Mutating a minibinder against a Timema SAM domain-containing protein

Target, a SAM domain-containing protein from Timema (possibly just one domain of it): MQLAPRPHLNIPQWLNILELEQYGAVFQHLQGVEDLLSFSEADIKDLGVKNSAHRARIVSSLVALRTKYDKSKIILSCYVVHLGDSQIPASVA

Starting binder, 74 residues: DEDDDDDDDAADSEEAKKIRANFQRFLKAVDSVVTNATLRLAAAGISSDEIFYRVLLLILYDFKDFLRSLRAAQ

In silico complex, binder last:
């Protein structure tokens, strides 16, 4: 089975950390915060977040998450290649 | 018709200004956290998907502290 369960940052947990639980319904259609990582401030405003401070918290958190998620993926990719990555692919063959 | 239905602090709120002024410093500060956590968890044999999840959680909690520090500062 190539499809592994993907952990998701829980939307209610993310909103709780931002102290923005009032927006739970606005984001409830999403599987997790990962679905928002490409959203702009305009997209967040269009979803109904009219308060500029609330939008600043949301957008800044998403930028940080997106940027550092991508960084972690690169670091891990380099780590695996550097330290002997041939072990993993042999399990299929 | 909803003409003046907007929040009155829609302009540059004090919090939004503080976030913008300090955000690049925050991003730089969490780079080492991300690097260290990724490498330590990889060395411990943690799966890549769980590494990413744990790193994102660390960023969120650091962001919470960032917001708290902006409110308490000054």
């Amino acid at each position: 089975m190539q499809l592994a369960p993907r952990p998701h940052l829980n939307i209610p947990q993310w909103l709780n950390i931002l102290e923005l639980e009032q927006y739970g319904a606005v984001f409830q259609h999403l599987q997790g915060v990962e679905d928002l990582l490409s959203f702009s401030e305009a997209d967040i405003k269009d979803l109904g977040v009219k308060n500029s401070a609330h939008r600043a918290r949301i957008v800044s958190s998403l930028v940080a998450l997106r940027t550092k998620y991508d960084k972690s993926k690169i670091i891990l990719s380099c780590y695996v290649v550097h330290l002997g990555d041939s072990q993993i692919p042999a399990s299929v063959a | 018709d909803e003409d003046d239905d907007d929040d009155d602090d829609a302009a540059d709120s004090e919090e939004a200004k503080k976030i913008r002024a300090n955000f690049q410093r925050f991003l730089k500060a969490v780079d080492s956290v991300v690097t260290n956590a990724t490498l330590r968890l990889a060395a411990a044999g943690i799966s890549s998907d769980e590494i990413f999840y744990r790193v994102l959680l660390l960023i969120l909690y650091d962001f919470k502290d960032f917001l708290r520090s902006l409110r308490a500062a000054q």

The site was mostly helical. The binder's helix 1 ran along the target from A53 to Y79, and its helix 2 covered target residues including P7, L9, W14, I17 and Y69. An acidic loop at the binder's N-terminus reached target N51. All structures and binding effects here were computed, not measured. Each variant was built on and compared with the baseline, meaning the best design up to that point.

1. D9N/S48T was predicted to bind about as well as the baseline, here the starting design. Binder D9 had hydrogen bonded to target N51, whereas N9 found no steady partner, and position 48 only grazed target L76 either way. Binder D6 gained salt bridges to target K45 and R55, with no net benefit. Neither mutation was kept.

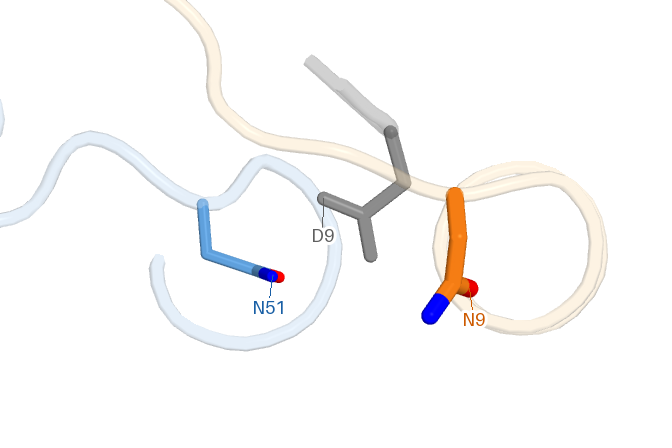
D9N near target N51, with the old side chain gray, the new one orange and target residues blue. Dashes in these pictures mark polar contacts in a single prediction; the discussion ignores those that don't recur across predictions.

2. S13K/L56F was predicted to bind much like the baseline and was set aside. Binder position 13 stayed marginal, brushing target S52. F56 met the same target residues as the leucine (L9, E34, L65 and Y69), suggesting room there for a larger hydrophobic group.

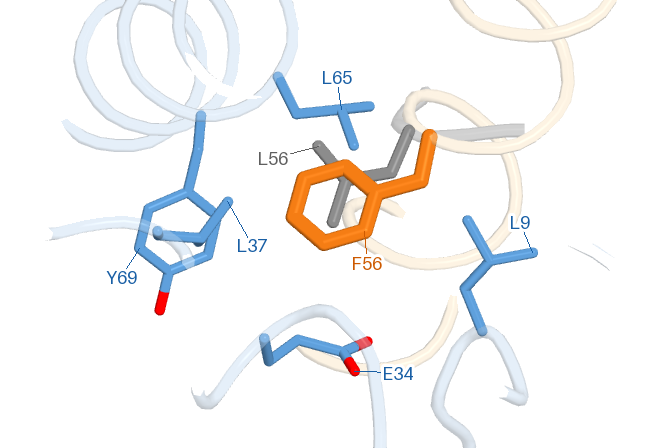
L56F among target L9, E34, L37, L65 and Y69.

3. A16G/F23A was expected to leave binding unchanged, so the baseline stood. Binder position 16 had little contact either way, but A23 gave up the phenylalanine's packing against target S60, V63 and A64. New polar contacts, including a salt bridge from binder R20 to target E41, may have compensated.

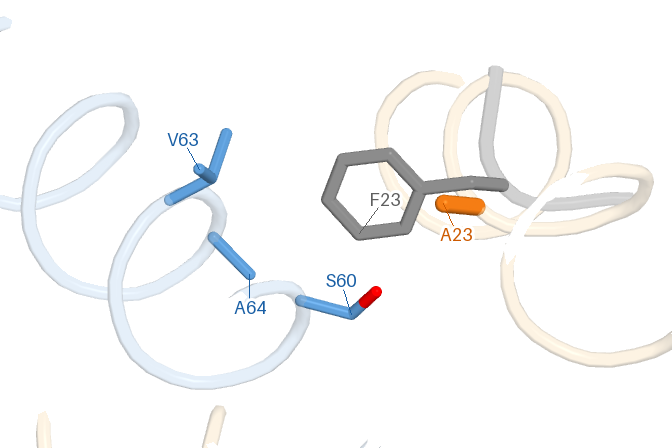
F23A opposite target S60, V63 and A64.

4. With T35W/I51L, the modelled binder became neither tighter nor weaker, and the pair was dropped. In helix 1, W35 lay against target I75 just as the threonine had, so its bulk found no new partner. In helix 2, L51 loosened the isoleucine's contact with target L76.

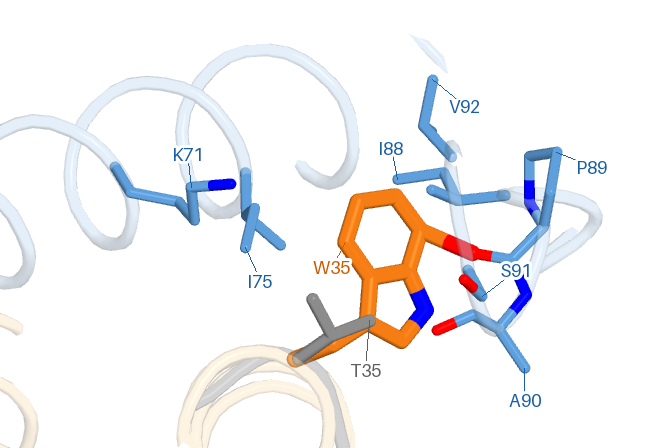
T35W with target K71, I75 and the stretch from I88 to V92.

5. Predicted affinity after D4N/S13K came out higher, and this became the baseline. Binder N4 just reached target K45, and K13 brushed target S52. The acidic loop engaged, with binder D6 bridging to target K45 and R55, and binder D7 forming a backbone hydrogen bond with target K50. However, those salt bridges had also appeared in variants 1 and 2, the latter carrying S13K, so the contacts did not fully explain the gain.

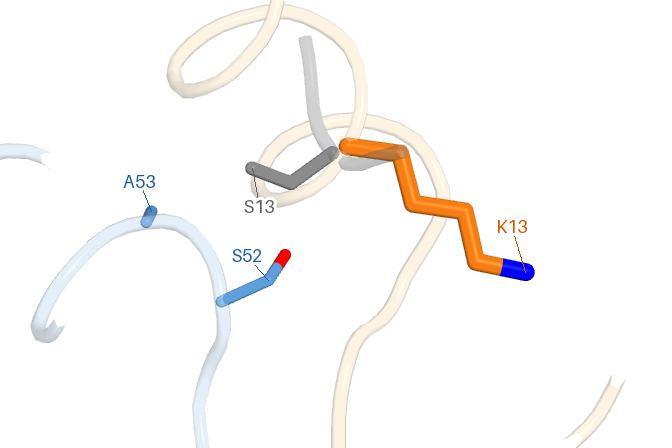
S13K beside target S52 and A53.

6. One would expect F23D/D31S to bind more weakly than the new baseline, and it was discarded. Binder D23 lost the ring's packing on target S60, V63 and A64, leaving a charge beside a largely nonpolar patch. Binder S31 hydrogen bonded to target K71 but gave up the salt bridge to target K68. Since alanine had been tolerated at 23, the added charge or the missing bridge seemed likelier causes than losing the ring alone.

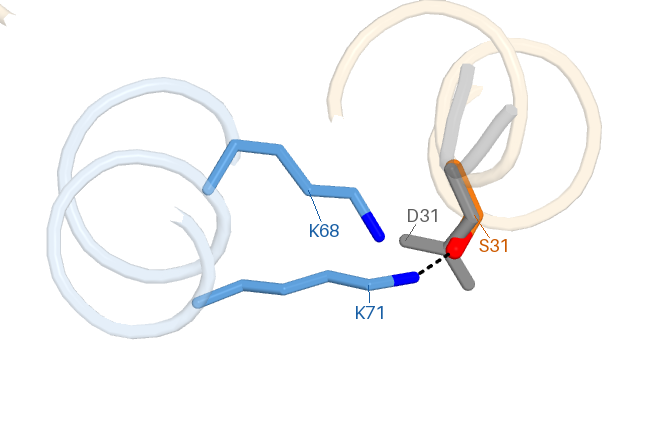
D31S near target K68 and K71.

7. L39W/L67W was predicted to bind less well than the baseline and was not kept. Binder W39 still sat on target I75 and Y79, while W67 added target E19 to the leucine's partners, L18 and R57. Binder V34 lost its packing on target K71 and S72, but that had also happened in neutral variants. The large rings may have fitted poorly, though the contacts gave no clear cause.

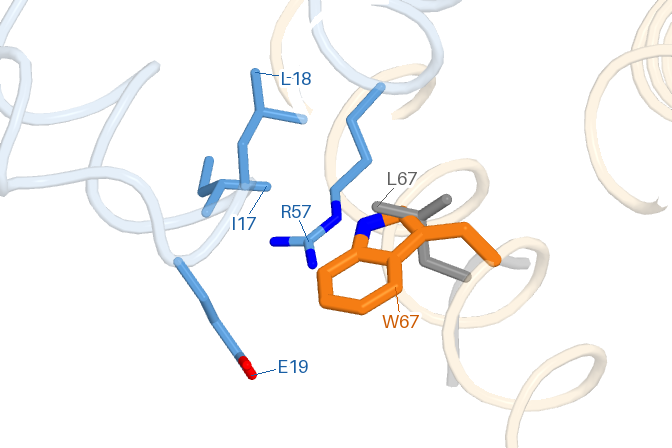
L67W next to target I17, L18, E19 and R57.

8. D7Y/K64V gave looser predicted binding, so the baseline stayed. Binder D7 had hydrogen bonded to target N51 and, through its backbone, to target K50; Y7 merely rested against K50. Binder V64 kept target I17 and added L18, but the nearby salt bridge from binder R71 to target E19 disappeared, as did the hydrogen bond from binder Y61 to target Q13. Polar losses in either region could have been responsible.

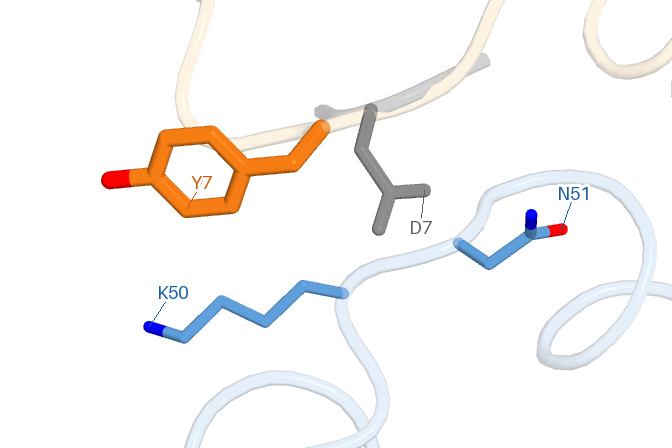
D7Y beside target K50 and N51.

9. F23L/L27Q left modelled binding about where it was, and it was not adopted. Binder L23 held target S60 and V63 but no longer reached A64. Binder Q27 preserved the leucine's contacts with target A64 and K68, and its amide added a hydrogen bond to target T67, suggesting this spot could accommodate a polar group.

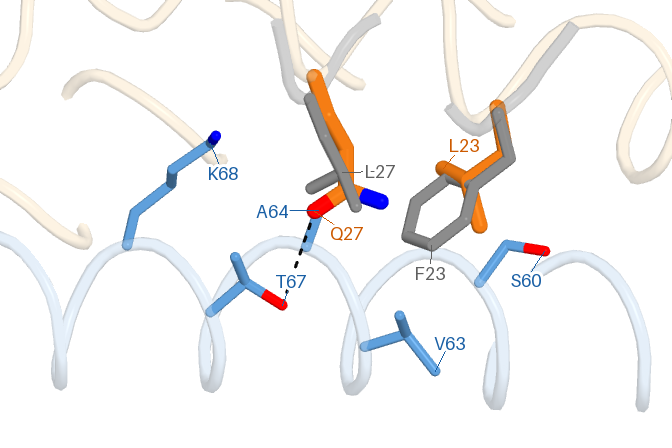
L27Q and F23L along target S60, V63, A64, T67 and K68.

10. With L27M/F63R, the design became a far weaker binder in the prediction and was rejected. No reliable bound arrangement emerged, so the new contacts could not be read. Binder L27 had sat on target A64 and K68, and binder F63 against target L18, R57, S60 and S61. Putting arginine into that seat, beside the positive R57, was a plausible cause, but it was not tested alone.

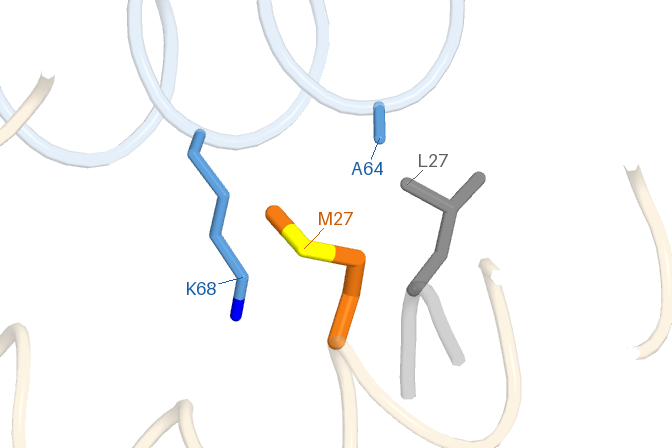
L27M with target A64 and K68.

11. Computed affinity after V30A/Y61F was essentially unchanged, and the baseline remained. The smaller A30 largely withdrew from target K68. Binder F61 stayed on target I17 but, lacking the hydroxyl, lost the hydrogen bond to target Q13. Neither lost contact appeared essential.

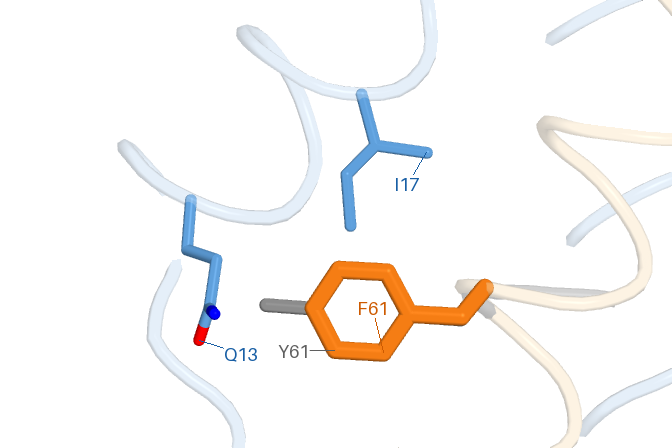
Y61F near target Q13 and I17.

12. One would expect F26Y/L27M to bind more weakly, so it was dropped. Binder position 26 only skimmed target A64 with either ring, and M27 kept the leucine's contacts while adding target T67, which left the decline unexplained. Both variants containing L27M had lost ground, but the milder loss here suggested F63R contributed to the large one in variant 10.

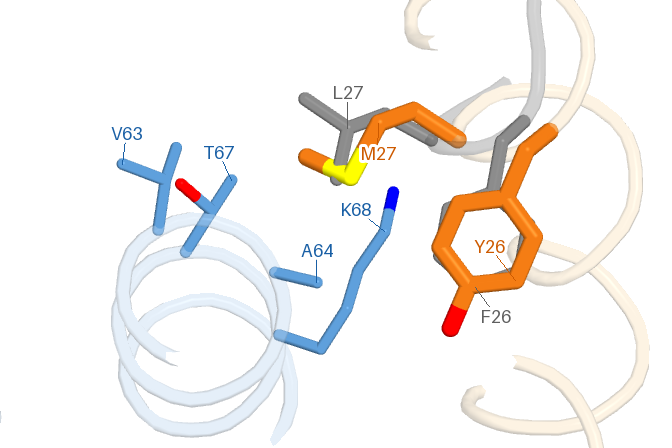
L27M and F26Y facing target V63, A64, T67 and K68.

13. V30T/E50M was predicted to bind better than the baseline and replaced it. Threonine is close to valine in size, and its hydroxyl turned simple packing on target K68 into a hydrogen bond. In helix 2, M50 packed against target P7, which the glutamate had hardly reached, and neighboring binder D49 gained a salt bridge to target R6. A nonpolar chain suits a proline ring, but either mutation or both could have supplied the gain.

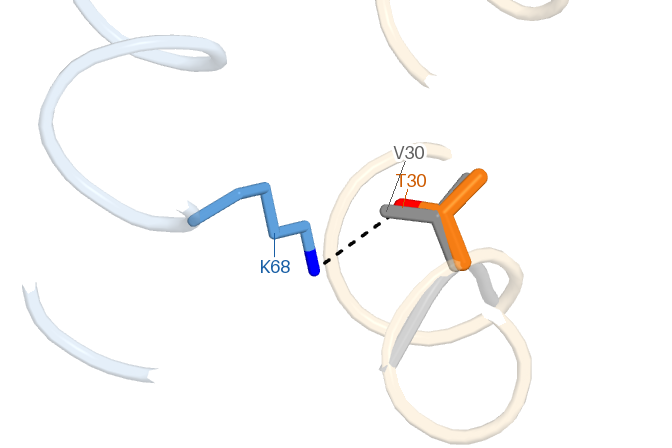
V30T beside target K68.

14. A43W/K64R was predicted to bind like this updated baseline and was left out. Even tryptophan at binder position 43 only grazed target Y79. Binder R64 lay on target I17 as the lysine had, consistent with both offering a long aliphatic stem.

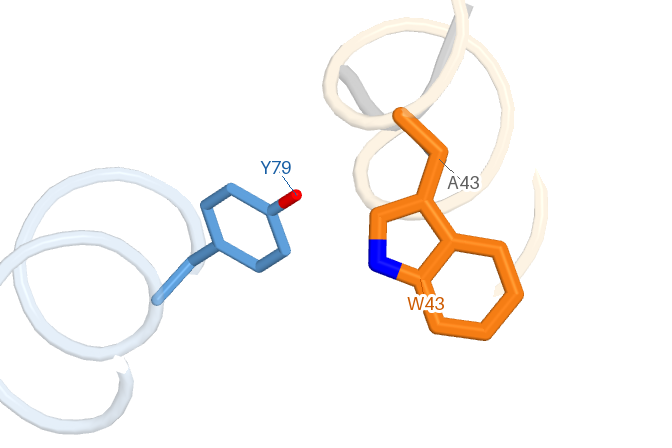
A43W near target Y79.

15. F52I/L60M was expected to make no difference to binding, so the baseline held. Binder I52 retained all of the phenylalanine's target partners (Y69, S72, K73 and L76), suggesting aromaticity was unnecessary. The longer M60 reached target L9 and Q13 as well as W14 and I17, while the salt bridge from binder D49 to target R6 was lost.

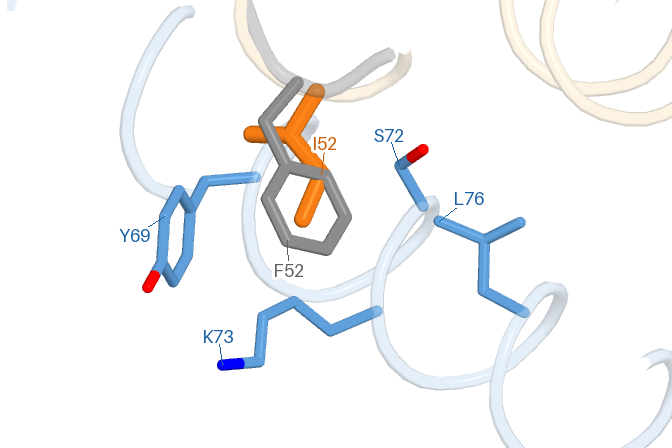
F52I against target Y69, S72, K73 and L76.

16. With D7R/L56M, the binder was modelled as neither stronger nor weaker, and neither mutation was retained. Despite the charge reversal, binder R7 hydrogen bonded through its backbone to target K50 and N51. Tyrosine had lost those bonds, so backbone placement may have mattered more than charge. Binder M56 kept the leucine's target partners, as phenylalanine had.

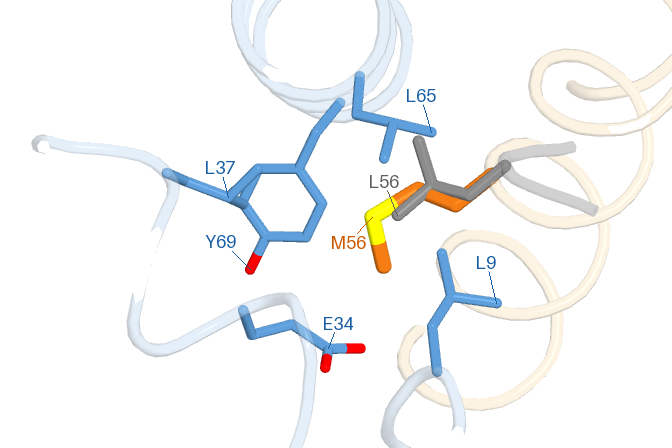
L56M among target L9, E34, L37, L65 and Y69.

17. Predicted affinity after F23L/I59V stayed about level, leaving the baseline in place. Binder L23 again lost target A64, which binder F26 now packed against, perhaps covering the gap. Binder V59, one carbon shorter than isoleucine, still reached target A64, L65 and K68.

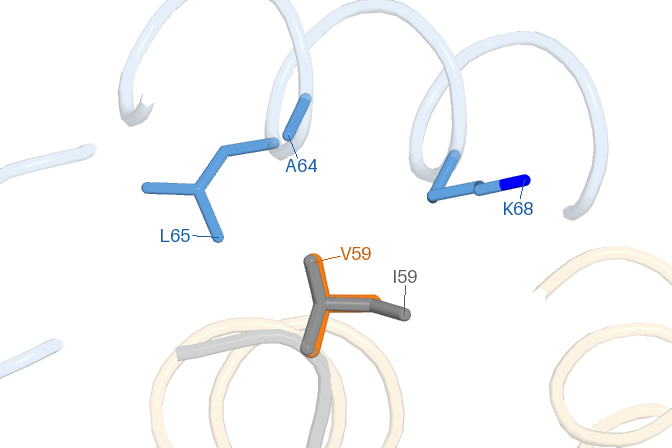
I59V against target A64, L65 and K68.

18. One would expect D6A/F23L to bind about as tightly as the baseline, and it was not taken forward. Binder L23 behaved as before. Binder A6 lost the salt bridges to target K45 and R55, and binder D7 lost its hydrogen bonds to target K50 and N51. That cast doubt on the loop contacts as the explanation for variants 5 and 8.

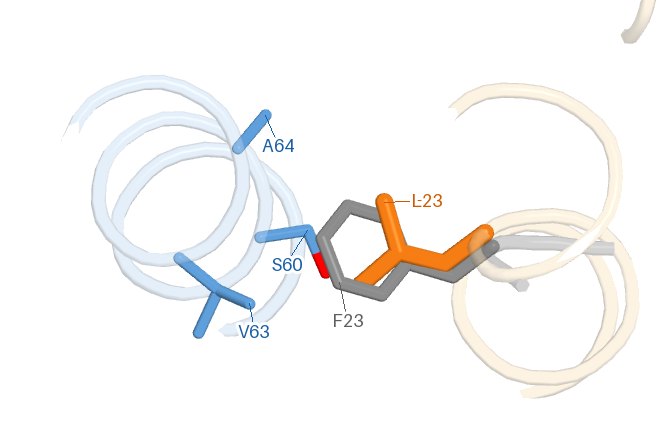
F23L opposite target S60, V63 and A64.

The best design overall was variant 13, carrying D4N/S13K/V30T/E50M. It had a confidently modelled interface and was predicted to bind better than the start.

Final sequence: DEDNDDDDDAADKEEAKKIRANFQRFLKATDSVVTNATLRLAAAGISSDMIFYRVLLLILYDFKDFLRSLRAAQ

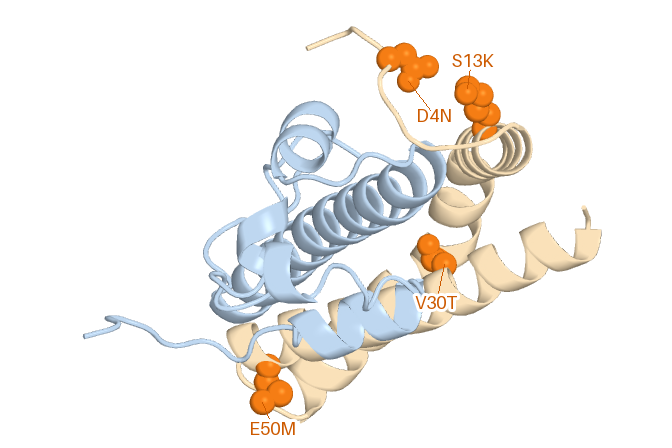
The whole final complex, with the target pale blue, the binder pale orange and side chains that differ from the start as orange spheres.

For this target, the predictions favored a hydrophobic face on the binder's helix 2: position 52 against target Y69 and L76, 56 and 59 around target L65, 60 on target W14 and I17, and F63 between target L18 and S60. Positions 52, 56, 59 and 60 accepted other nonpolar side chains, while methionine at 50, on target P7, was part of an improved pair. On helix 1, they favored T30 and D31 as polar partners for target K68, leucine or glutamine at 27, and a nonpolar residue at 23. N4 and K13 were favored together for unclear reasons, and the acidic loop's salt bridges looked dispensable.

The main thing to avoid was L27M/F63R, followed by F23D/D31S, L39W/L67W, D7Y/K64V and F26Y/L27M. Because mutations came in pairs, the predictions argued against these combinations more firmly than against any one member. Tryptophan at binder positions 35 or 43 brought no predicted advantage in the pairs tried.